The site on this target, a regulator of ribonuclease activity B domain-containing protein from Parvularculaceae, poses a mixed chemical problem. Helical and strand surfaces lie together, with nonpolar side chains set among charges of both signs, so a binder must cover greasy patches without leaving buried polar groups unpaired.

Target sequence: MVLGNLFRRKRKPVMGSPRANDAVRERLRAYGDDGERIRHILHYAYPDADRELHMRPAIIETLIARGFGVSDAAVASGIVLEHFETVAPDTFDIVTAELSAWFAERGWEYDGWECEVLKKDEKSGD

Starting antibody Fv: VH: QVQLQQSGAELMKPGASVKISCKATGYIYIDYDMEWVKQRPGHGLEWIGEIDMFDLDTNYNEKFKGKATFTADTSSNTAYMQLSSLTSEDSAVYYCARWRRRRSRRNSYWGQGTSVTVSS VL: DIKMTQSPSSMYASLGERVTITCKASQDILNAVSWFQQKPGKSPKTLIYRAKYLLDGVPSRFSGSGSGQDYSLTISSLEYEDMGIYYCLQFYSYPWTFGSGTKLEIK

Predicted starting complex, target first:
Amino acid sequence: MVLGNLFRRKRKPVMGSPRANDAVRERLRAYGDDGERIRHILHYAYPDADRELHMRPAIIETLIARGFGVSDAAVASGIVLEHFETVAPDTFDIVTAELSAWFAERGWEYDGWECEVLKKDEKSGD
Amino acid sequence: QVQLQQSGAELMKPGASVKISCKATGYIYIDYDMEWVKQRPGHGLEWIGEIDMFDLDTNYNEKFKGKATFTADTSSNTAYMQLSSLTSEDSAVYYCARWRRRRSRRNSYWGQGTSVTVSS
Amino acid sequence: DIKMTQSPSSMYASLGERVTITCKASQDILNAVSWFQQKPGKSPKTLIYRAKYLLDGVPSRFSGSGSGQDYSLTISSLEYEDMGIYYCLQFYSYPWTFGSGTKLEIK
């Protein structure tokens, strides 16, 4: 069988992988942000199928017990988690790998994360 | 939160070229397309095309091929649209936008618009 | 290209009234439709994704419905802030195409 996209060499990273996380950190560096300071982080997940949405309250309860908040940006069709942490690879990539696997076991897809930019000259608690 | 900040208004002569920028600020997320939209008074909204802000893949509305060219600087999270060989029909407000993606249920965002006026 | 036939082109309505705006696609678009609001002098704002999913921060008086070729945006109880132009957009097949817009004015 001839695949219709054999002429395409580009492949998007798995969300939460080290490669995907490095792409975020590369973009932070354009603002003088090395990812080492604690910042606001949002994680996104949604069910693989609508019928899995009934698990949302139990998933939220468990993740709150693990120290995550639920963002006001959350919508009824998915979950937006929040916390404050560095995005340094040694610790943060473990978090995203664990979230990705944890959601997959429950029929949900981890759809990556975003974080606050802490500009080099920004006044914060650092 | 996320803001899409576009470059300022442009007053241009026929035959010239113009380059509009659109920078996403506030928060960083890597897997989105930047959409470009034209709005002329009385003509509603037209989709010009899009650029993938991770791998720079582009998709143009055939109507705008040869007129619009998309580029981006992914490290600065900035997209650009160049309009070439300007005519009075290119006078419009141009928007960049980030719409919901297939795998994400996050909010979408629109830039504030860039007015381009092509005078005779 | 997929044609999006939006109606009405304009309307007047009273505060508290239920308002319905429709878009008909020239083919089945499998709910790949979004709705946008543009208030006077402002850029558009996304209201509804994929026919029925309300975006964060959009008031619950807005809802979307439909399937196949026929889609609707409903405002259950019109408020002053809802004045503006409403657009649908299909994202089923390139090129993405908008409806012609519906101008909503309040008496």

All structures and binding outcomes here come from computation, not measurement. Numbering runs sequentially along each chain.

Initially, heavy-chain CDR-H1 pairs its backbone with target Cys115 and Val117 and rests against the helix bearing target Val24 and Arg27. CDR-H3 reaches target Tyr44 and Tyr46. Each variant is made from the baseline, the best design so far, and compared with it.

## Variant 1

Heavy-chain p.Arg100His is predicted to be helpful and enters the baseline. Neither residue at this CDR-H3 position steadily touches the target, so the effect may be indirect. Elsewhere, heavy-chain Arg105 now meets target Ala74, and light-chain Tyr53 meets target Ala76.

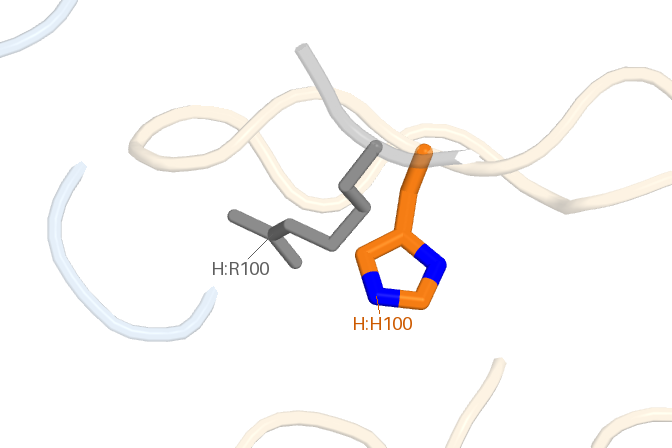
Heavy-chain p.Arg100His, with the old side chain gray and the new orange; target residues, otherwise blue, are too distant to appear. The close-ups each come from a single predicted structure, whose polar contacts are dashed; the text goes by what most predictions agree on, which may be fewer bonds.

## Variant 2

Heavy-chain p.Phe54Tyr with light-chain p.Leu55Lys is computed to be neutral, leaving the baseline unchanged. The CDR-H2 ring keeps target Pro13 but loses Lys12, and the light-chain position gives up a glancing contact with target Ala74. Heavy-chain Asp57 gains a salt bridge to target Arg8, without evident net benefit.

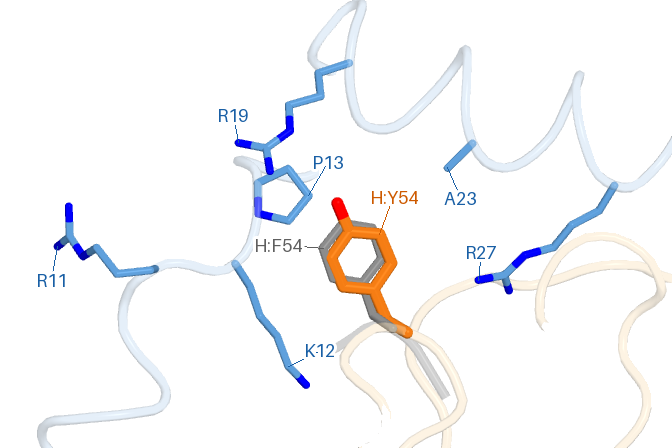
Heavy-chain p.Phe54Tyr near target Lys12, Pro13 and Ala23.

## Variant 3

Heavy-chain p.Tyr27Leu is predicted to be very harmful. The baseline tyrosine hydrogen-bonds to target His40 and lies against target Leu42, Glu114, Cys115 and Glu116. Leucine has neither ring nor hydroxyl, a plausible cause, although the variant cannot be placed reliably enough to read its contacts.

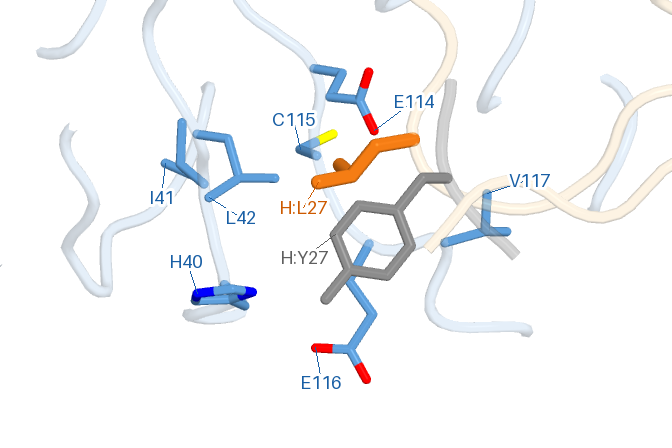
Heavy-chain p.Tyr27Leu overlaid on the baseline pose, beside target His40, Leu42 and Glu114.

## Variant 4

Heavy-chain p.Tyr27Asn/p.Ile28Phe/p.Asp55Thr is computed to be strongly unfavorable. No trustworthy pose emerges. Besides removing the tyrosine, it enlarges an isoleucine nestled among target Val24, Arg27, Leu28, Tyr31 and Val117. The aspartate only grazes target Lys10 and Lys12, making the CDR-H1 edits the likelier causes.

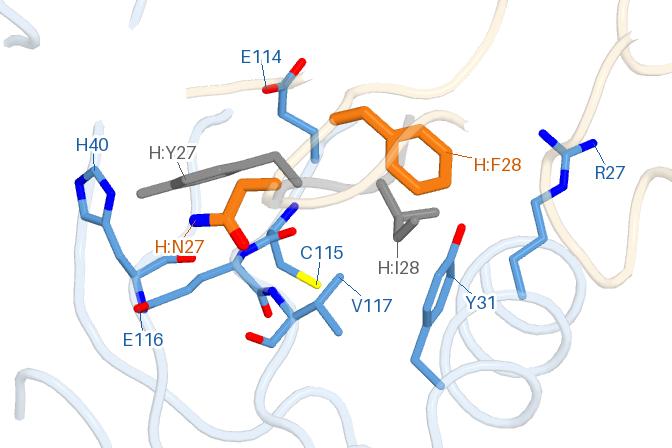
Heavy-chain p.Tyr27Asn/p.Ile28Phe overlaid on the baseline pose, near target Arg27, His40 and Val117.

## Variant 5

Heavy-chain p.Asp31Trp/p.Phe54Tyr with light-chain p.Trp96Gly is computed to be favorable, and all three edits carry forward. Heavy-chain Asp31 forms a salt bridge with target Lys12 but sits near the like charge of target Asp111. Tryptophan instead spreads across target Pro13, Met15, Ala20, Ala23 and Val24, and the pose shifts.

Covering this nonpolar patch and relieving repulsion plausibly outweigh the lost salt bridge, though no edit is isolated. Heavy-chain Tyr54 retains contact with target Pro13, while light-chain position 96 has no steady contact either way.

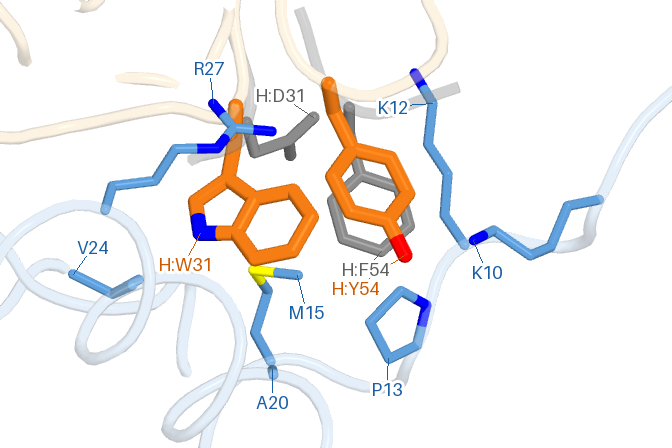
Heavy-chain p.Asp31Trp/p.Phe54Tyr with target Lys12, Pro13, Met15, Ala20 and Val24.

## Variant 6

The prediction for heavy-chain p.Tyr54Asp is harmful. Ring contact with target Pro13 gives way to a salt bridge and backbone hydrogen bond with target Arg27. The pose moves, and heavy-chain Arg106 loses its bonds to target Asp111, so one charge pair apparently comes at another's expense.

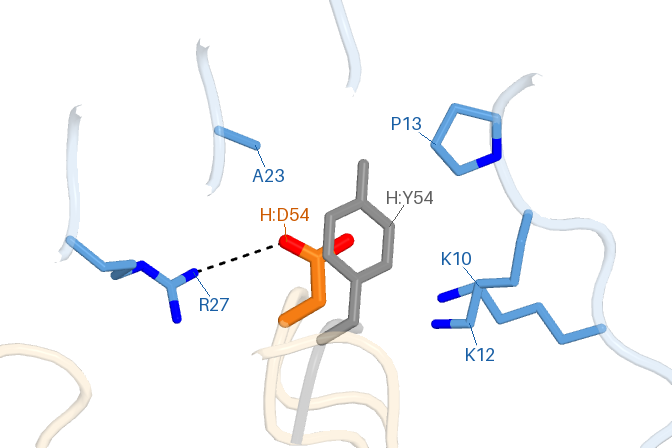
Heavy-chain p.Tyr54Asp near target Pro13 and Arg27.

## Variant 7

Together, heavy-chain p.Tyr27His/p.Arg106Lys and light-chain p.Asp56Ser are predicted to be very harmful. In a shifted pose, histidine hydrogen-bonds to target Glu114 instead of His40. Lysine bonds to target Ser71, abandoning arginine's contacts with target Tyr44 and Asp111, and serine loses a faint touch on target Ala73. Either heavy-chain edit could account for much of the decline.

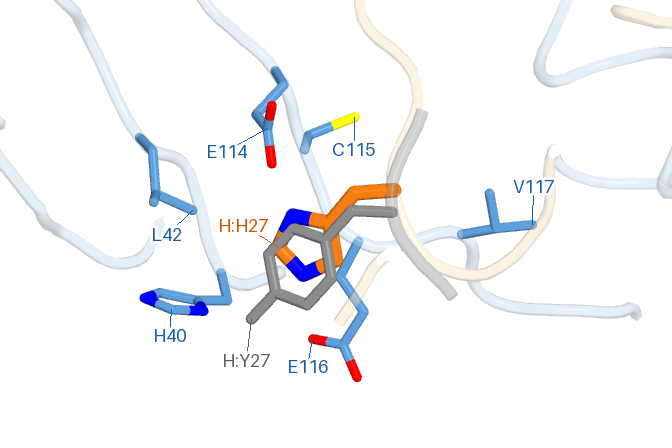
Heavy-chain p.Tyr27His beside target His40 and Glu114.

## Variant 8

Heavy-chain p.Ile30Pro is computed to be unfavorable. Proline keeps target Val24 and Arg27 but misses Ala23, and neighboring heavy-chain Trp31 loses target Val24. Its shorter reach and constrained backbone probably spoil the fit against the helix, despite added contacts from heavy-chain Tyr29.

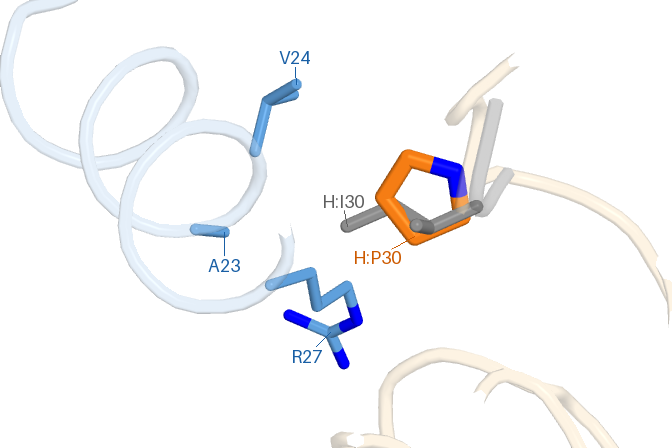
Heavy-chain p.Ile30Pro with target Ala23, Val24 and Arg27.

## Variant 9

Heavy-chain p.Ser104Arg/p.Arg105Pro with light-chain p.Leu55Lys is predicted to be harmless but no improvement, so the baseline stays. The new arginine turns a marginal contact with target Asp111 into a salt bridge, while heavy-chain Arg106 loses its own. Proline forfeits packing against target Tyr46, Val75 and Val80, and the light-chain position remains unengaged. Gains and losses may cancel.

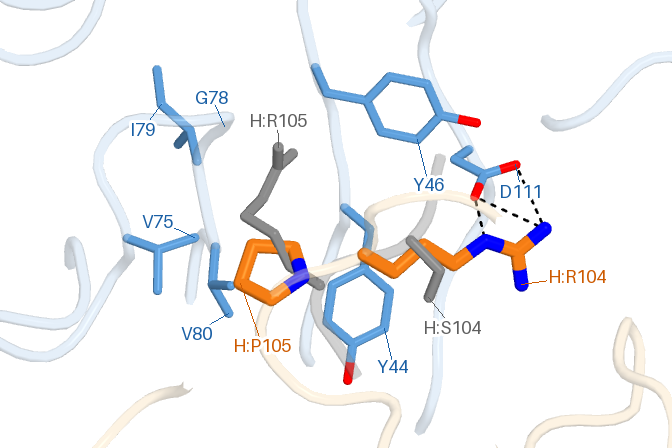
Heavy-chain p.Ser104Arg/p.Arg105Pro near target Tyr46, Val80 and Asp111.

## Variant 10

For heavy-chain p.Tyr27Thr/p.Ile28Tyr/p.Asp52Ser, the computed outcome is strongly unfavorable. Threonine replaces the ring's broad contacts with a hydrogen bond to target Glu114. Heavy-chain position 28 loses its backbone pairing with target Cys115 as the pose shifts, suggesting a displaced CDR-H1. Heavy-chain position 52 is peripheral before and after.

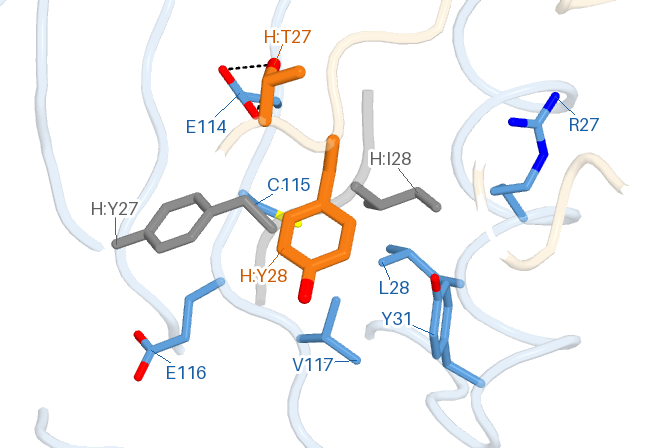
Heavy-chain p.Tyr27Thr/p.Ile28Tyr with target Tyr31, Glu114 and Cys115.

## Variant 11

Heavy-chain p.Ile28Trp/p.Trp31Leu is predicted to be very harmful. The new tryptophan pairs its backbone with target Val117 rather than Cys115, and leucine sits at target Glu114, away from the nonpolar patch. The loop seems to slip out of register, perhaps through excess bulk at one position, too little at the other, or both.

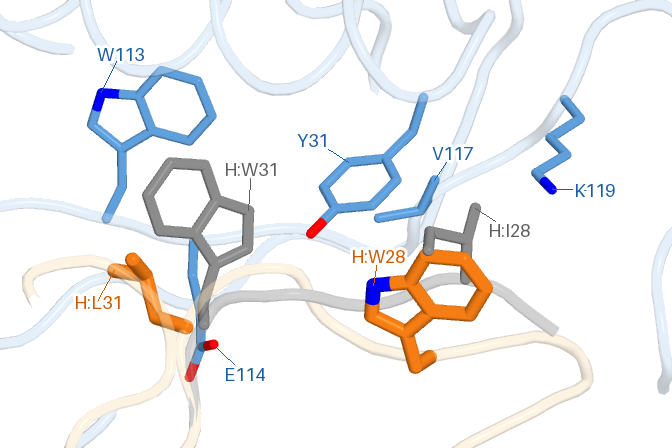
Heavy-chain p.Ile28Trp/p.Trp31Leu near target Tyr31, Glu114 and Val117, with the baseline overlaid on the new pose.

## Variant 12

Heavy-chain p.Ile30Pro/p.Trp31Asp/p.Ser104Arg is computed to be strongly unfavorable. Its placement is uncertain. The proline is already unfavorable alone, and removing tryptophan from the patch around target Met15 probably compounds that. The arginine, present in neutral variant 9, is a weaker suspect.

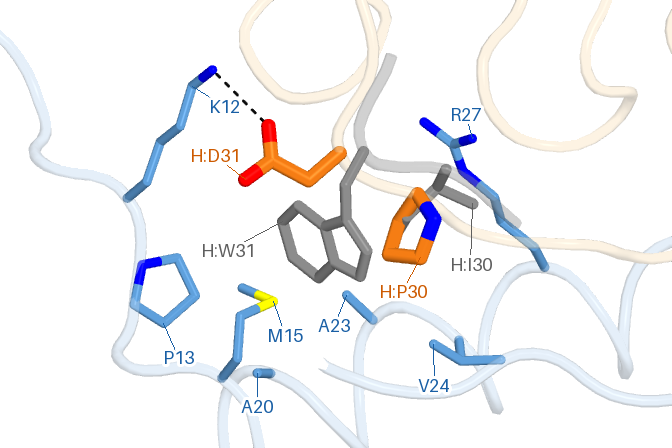
Heavy-chain p.Ile30Pro/p.Trp31Asp near target Met15, Ala23 and Val24.

## Variant 13

A very harmful effect is predicted for heavy-chain p.Tyr29Phe/p.Trp31Leu/p.Asp57Gln. In the baseline, the tyrosine touches target Glu114, the tryptophan covers the nonpolar patch, and the aspartate has no steady partner. Leucine may be too small for that patch, but without a dependable pose or separate edits this remains conjecture.

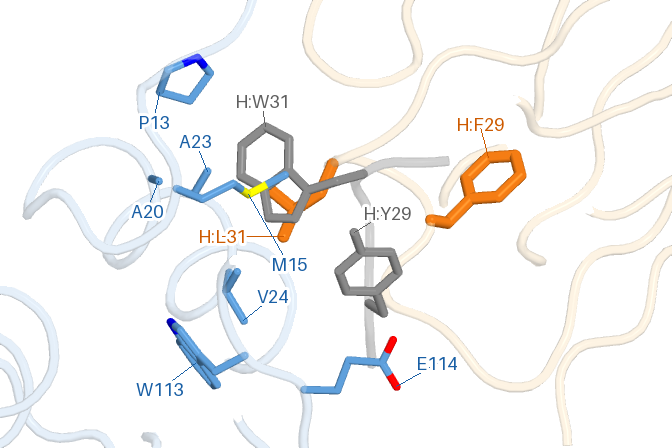
Heavy-chain p.Tyr29Phe/p.Trp31Leu with target Met15, Trp113 and Glu114.

## Variant 14

Heavy-chain p.Tyr27Leu/p.Asp57Glu is computed to be strongly unfavorable. Leucine preserves packing against target Leu42, Glu114, Cys115 and Glu116 but cannot hydrogen-bond to His40. Glutamate merely brushes target Arg8, and new salt bridges elsewhere to target Arg9 bring no rescue. Alongside variant 3, this suggests that aliphatic packing cannot replace tyrosine's ring and hydroxyl.

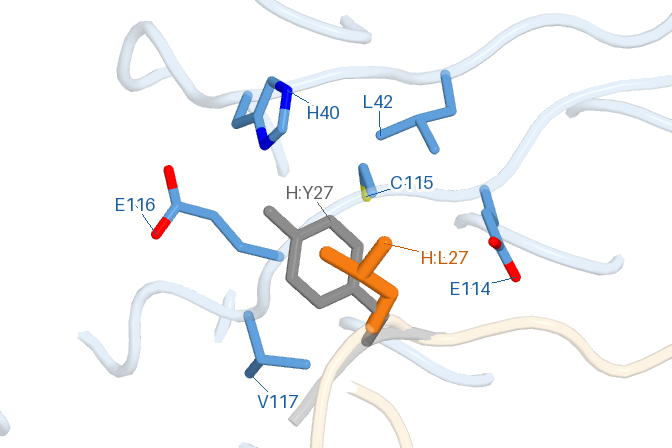
Heavy-chain p.Tyr27Leu beside target His40, Leu42 and Glu116.

## Variant 15

Heavy-chain p.Gly26Pro with light-chain p.Leu54Asp is predicted to be harmful. Proline retains the backbone bond to target Val117, and aspartate, like leucine, just grazes target Val75, so local contacts do not explain the result. Farther away, heavy-chain Arg106 loses target Tyr44 and its hydrogen bond to the target Asp111 backbone.

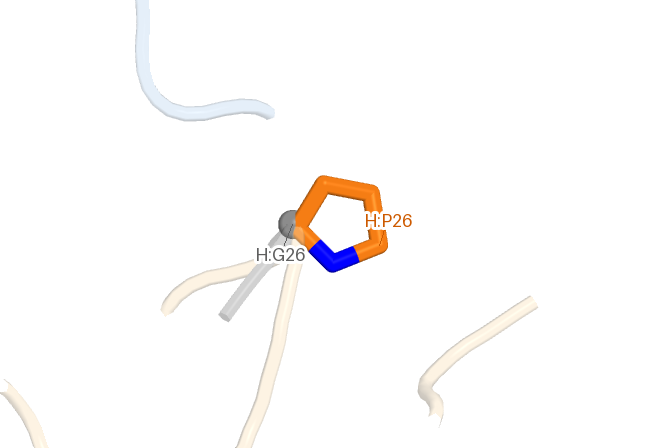
Heavy-chain p.Gly26Pro, with no target residue near enough to draw.

## Variant 16

Heavy-chain p.Ser104Arg with light-chain p.Tyr53Phe is predicted to be helpful, and both edits are kept. Where serine hardly reaches target Asp111, arginine forms a salt bridge and also lies against target Tyr46. Phenylalanine settles onto target Leu53, Val75, Ala76 and Ser77, whereas tyrosine has no steady contact. Shedding the hydroxyl may suit that largely nonpolar surface. Unlike variant 9, this one retains heavy-chain Arg105, but the two edits' contributions cannot be separated.

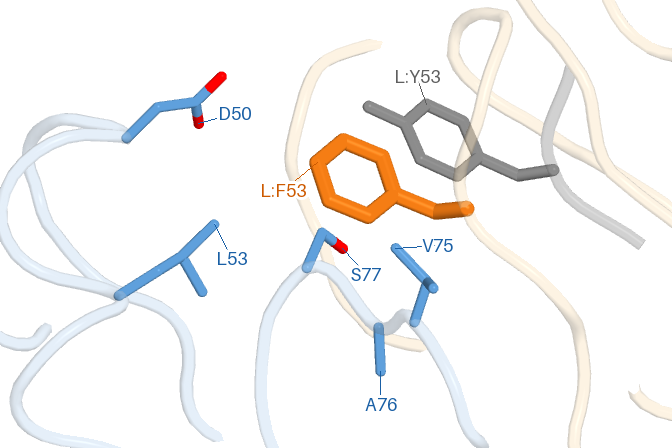
Light-chain p.Tyr53Phe with target Leu53, Val75, Ala76 and Ser77.

## What the target wants

Variant 16 is the best overall and is computed to be far more favorable than the start. It carries heavy-chain p.Asp31Trp/p.Phe54Tyr/p.Arg100His/p.Ser104Arg and light-chain p.Tyr53Phe/p.Trp96Gly.

Final sequence: VH: QVQLQQSGAELMKPGASVKISCKATGYIYIWYDMEWVKQRPGHGLEWIGEIDMYDLDTNYNEKFKGKATFTADTSSNTAYMQLSSLTSEDSAVYYCARWHRRRRRRNSYWGQGTSVTVSS VL: DIKMTQSPSSMYASLGERVTITCKASQDILNAVSWFQQKPGKSPKTLIYRAKFLLDGVPSRFSGSGSGQDYSLTISSLEYEDMGIYYCLQFYSYPGTFGSGTKLEIK

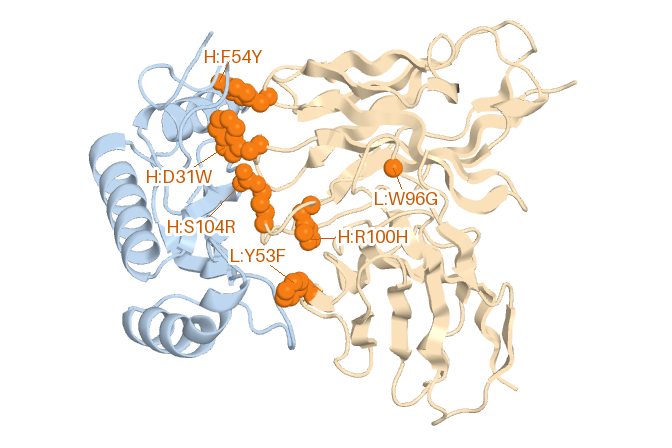
The final complex, with the target pale blue, the binder pale orange and side chains that differ from the start as orange spheres.

The predictions favor an interface anchored by heavy-chain CDR-H1: tyrosine at 27 to bond with target His40, isoleucine at 28 with its backbone paired to target Cys115, isoleucine at 30 against the helix, and tryptophan at 31 over the nonpolar patch. Single edits support heavy-chain positions 27 and 30, while the other two rest on combinations.

Around that anchor, they favor an aromatic ring at heavy-chain 54, heavy-chain arginines at 104 to 106 for packing on the strands and pairing with target Asp111, and a nonpolar ring at light-chain 53. They argue against replacing heavy-chain Tyr27, placing proline at heavy-chain 30 and, less certainly, enlarging heavy-chain Ile28. A new salt bridge is not expected to help when it costs established contacts.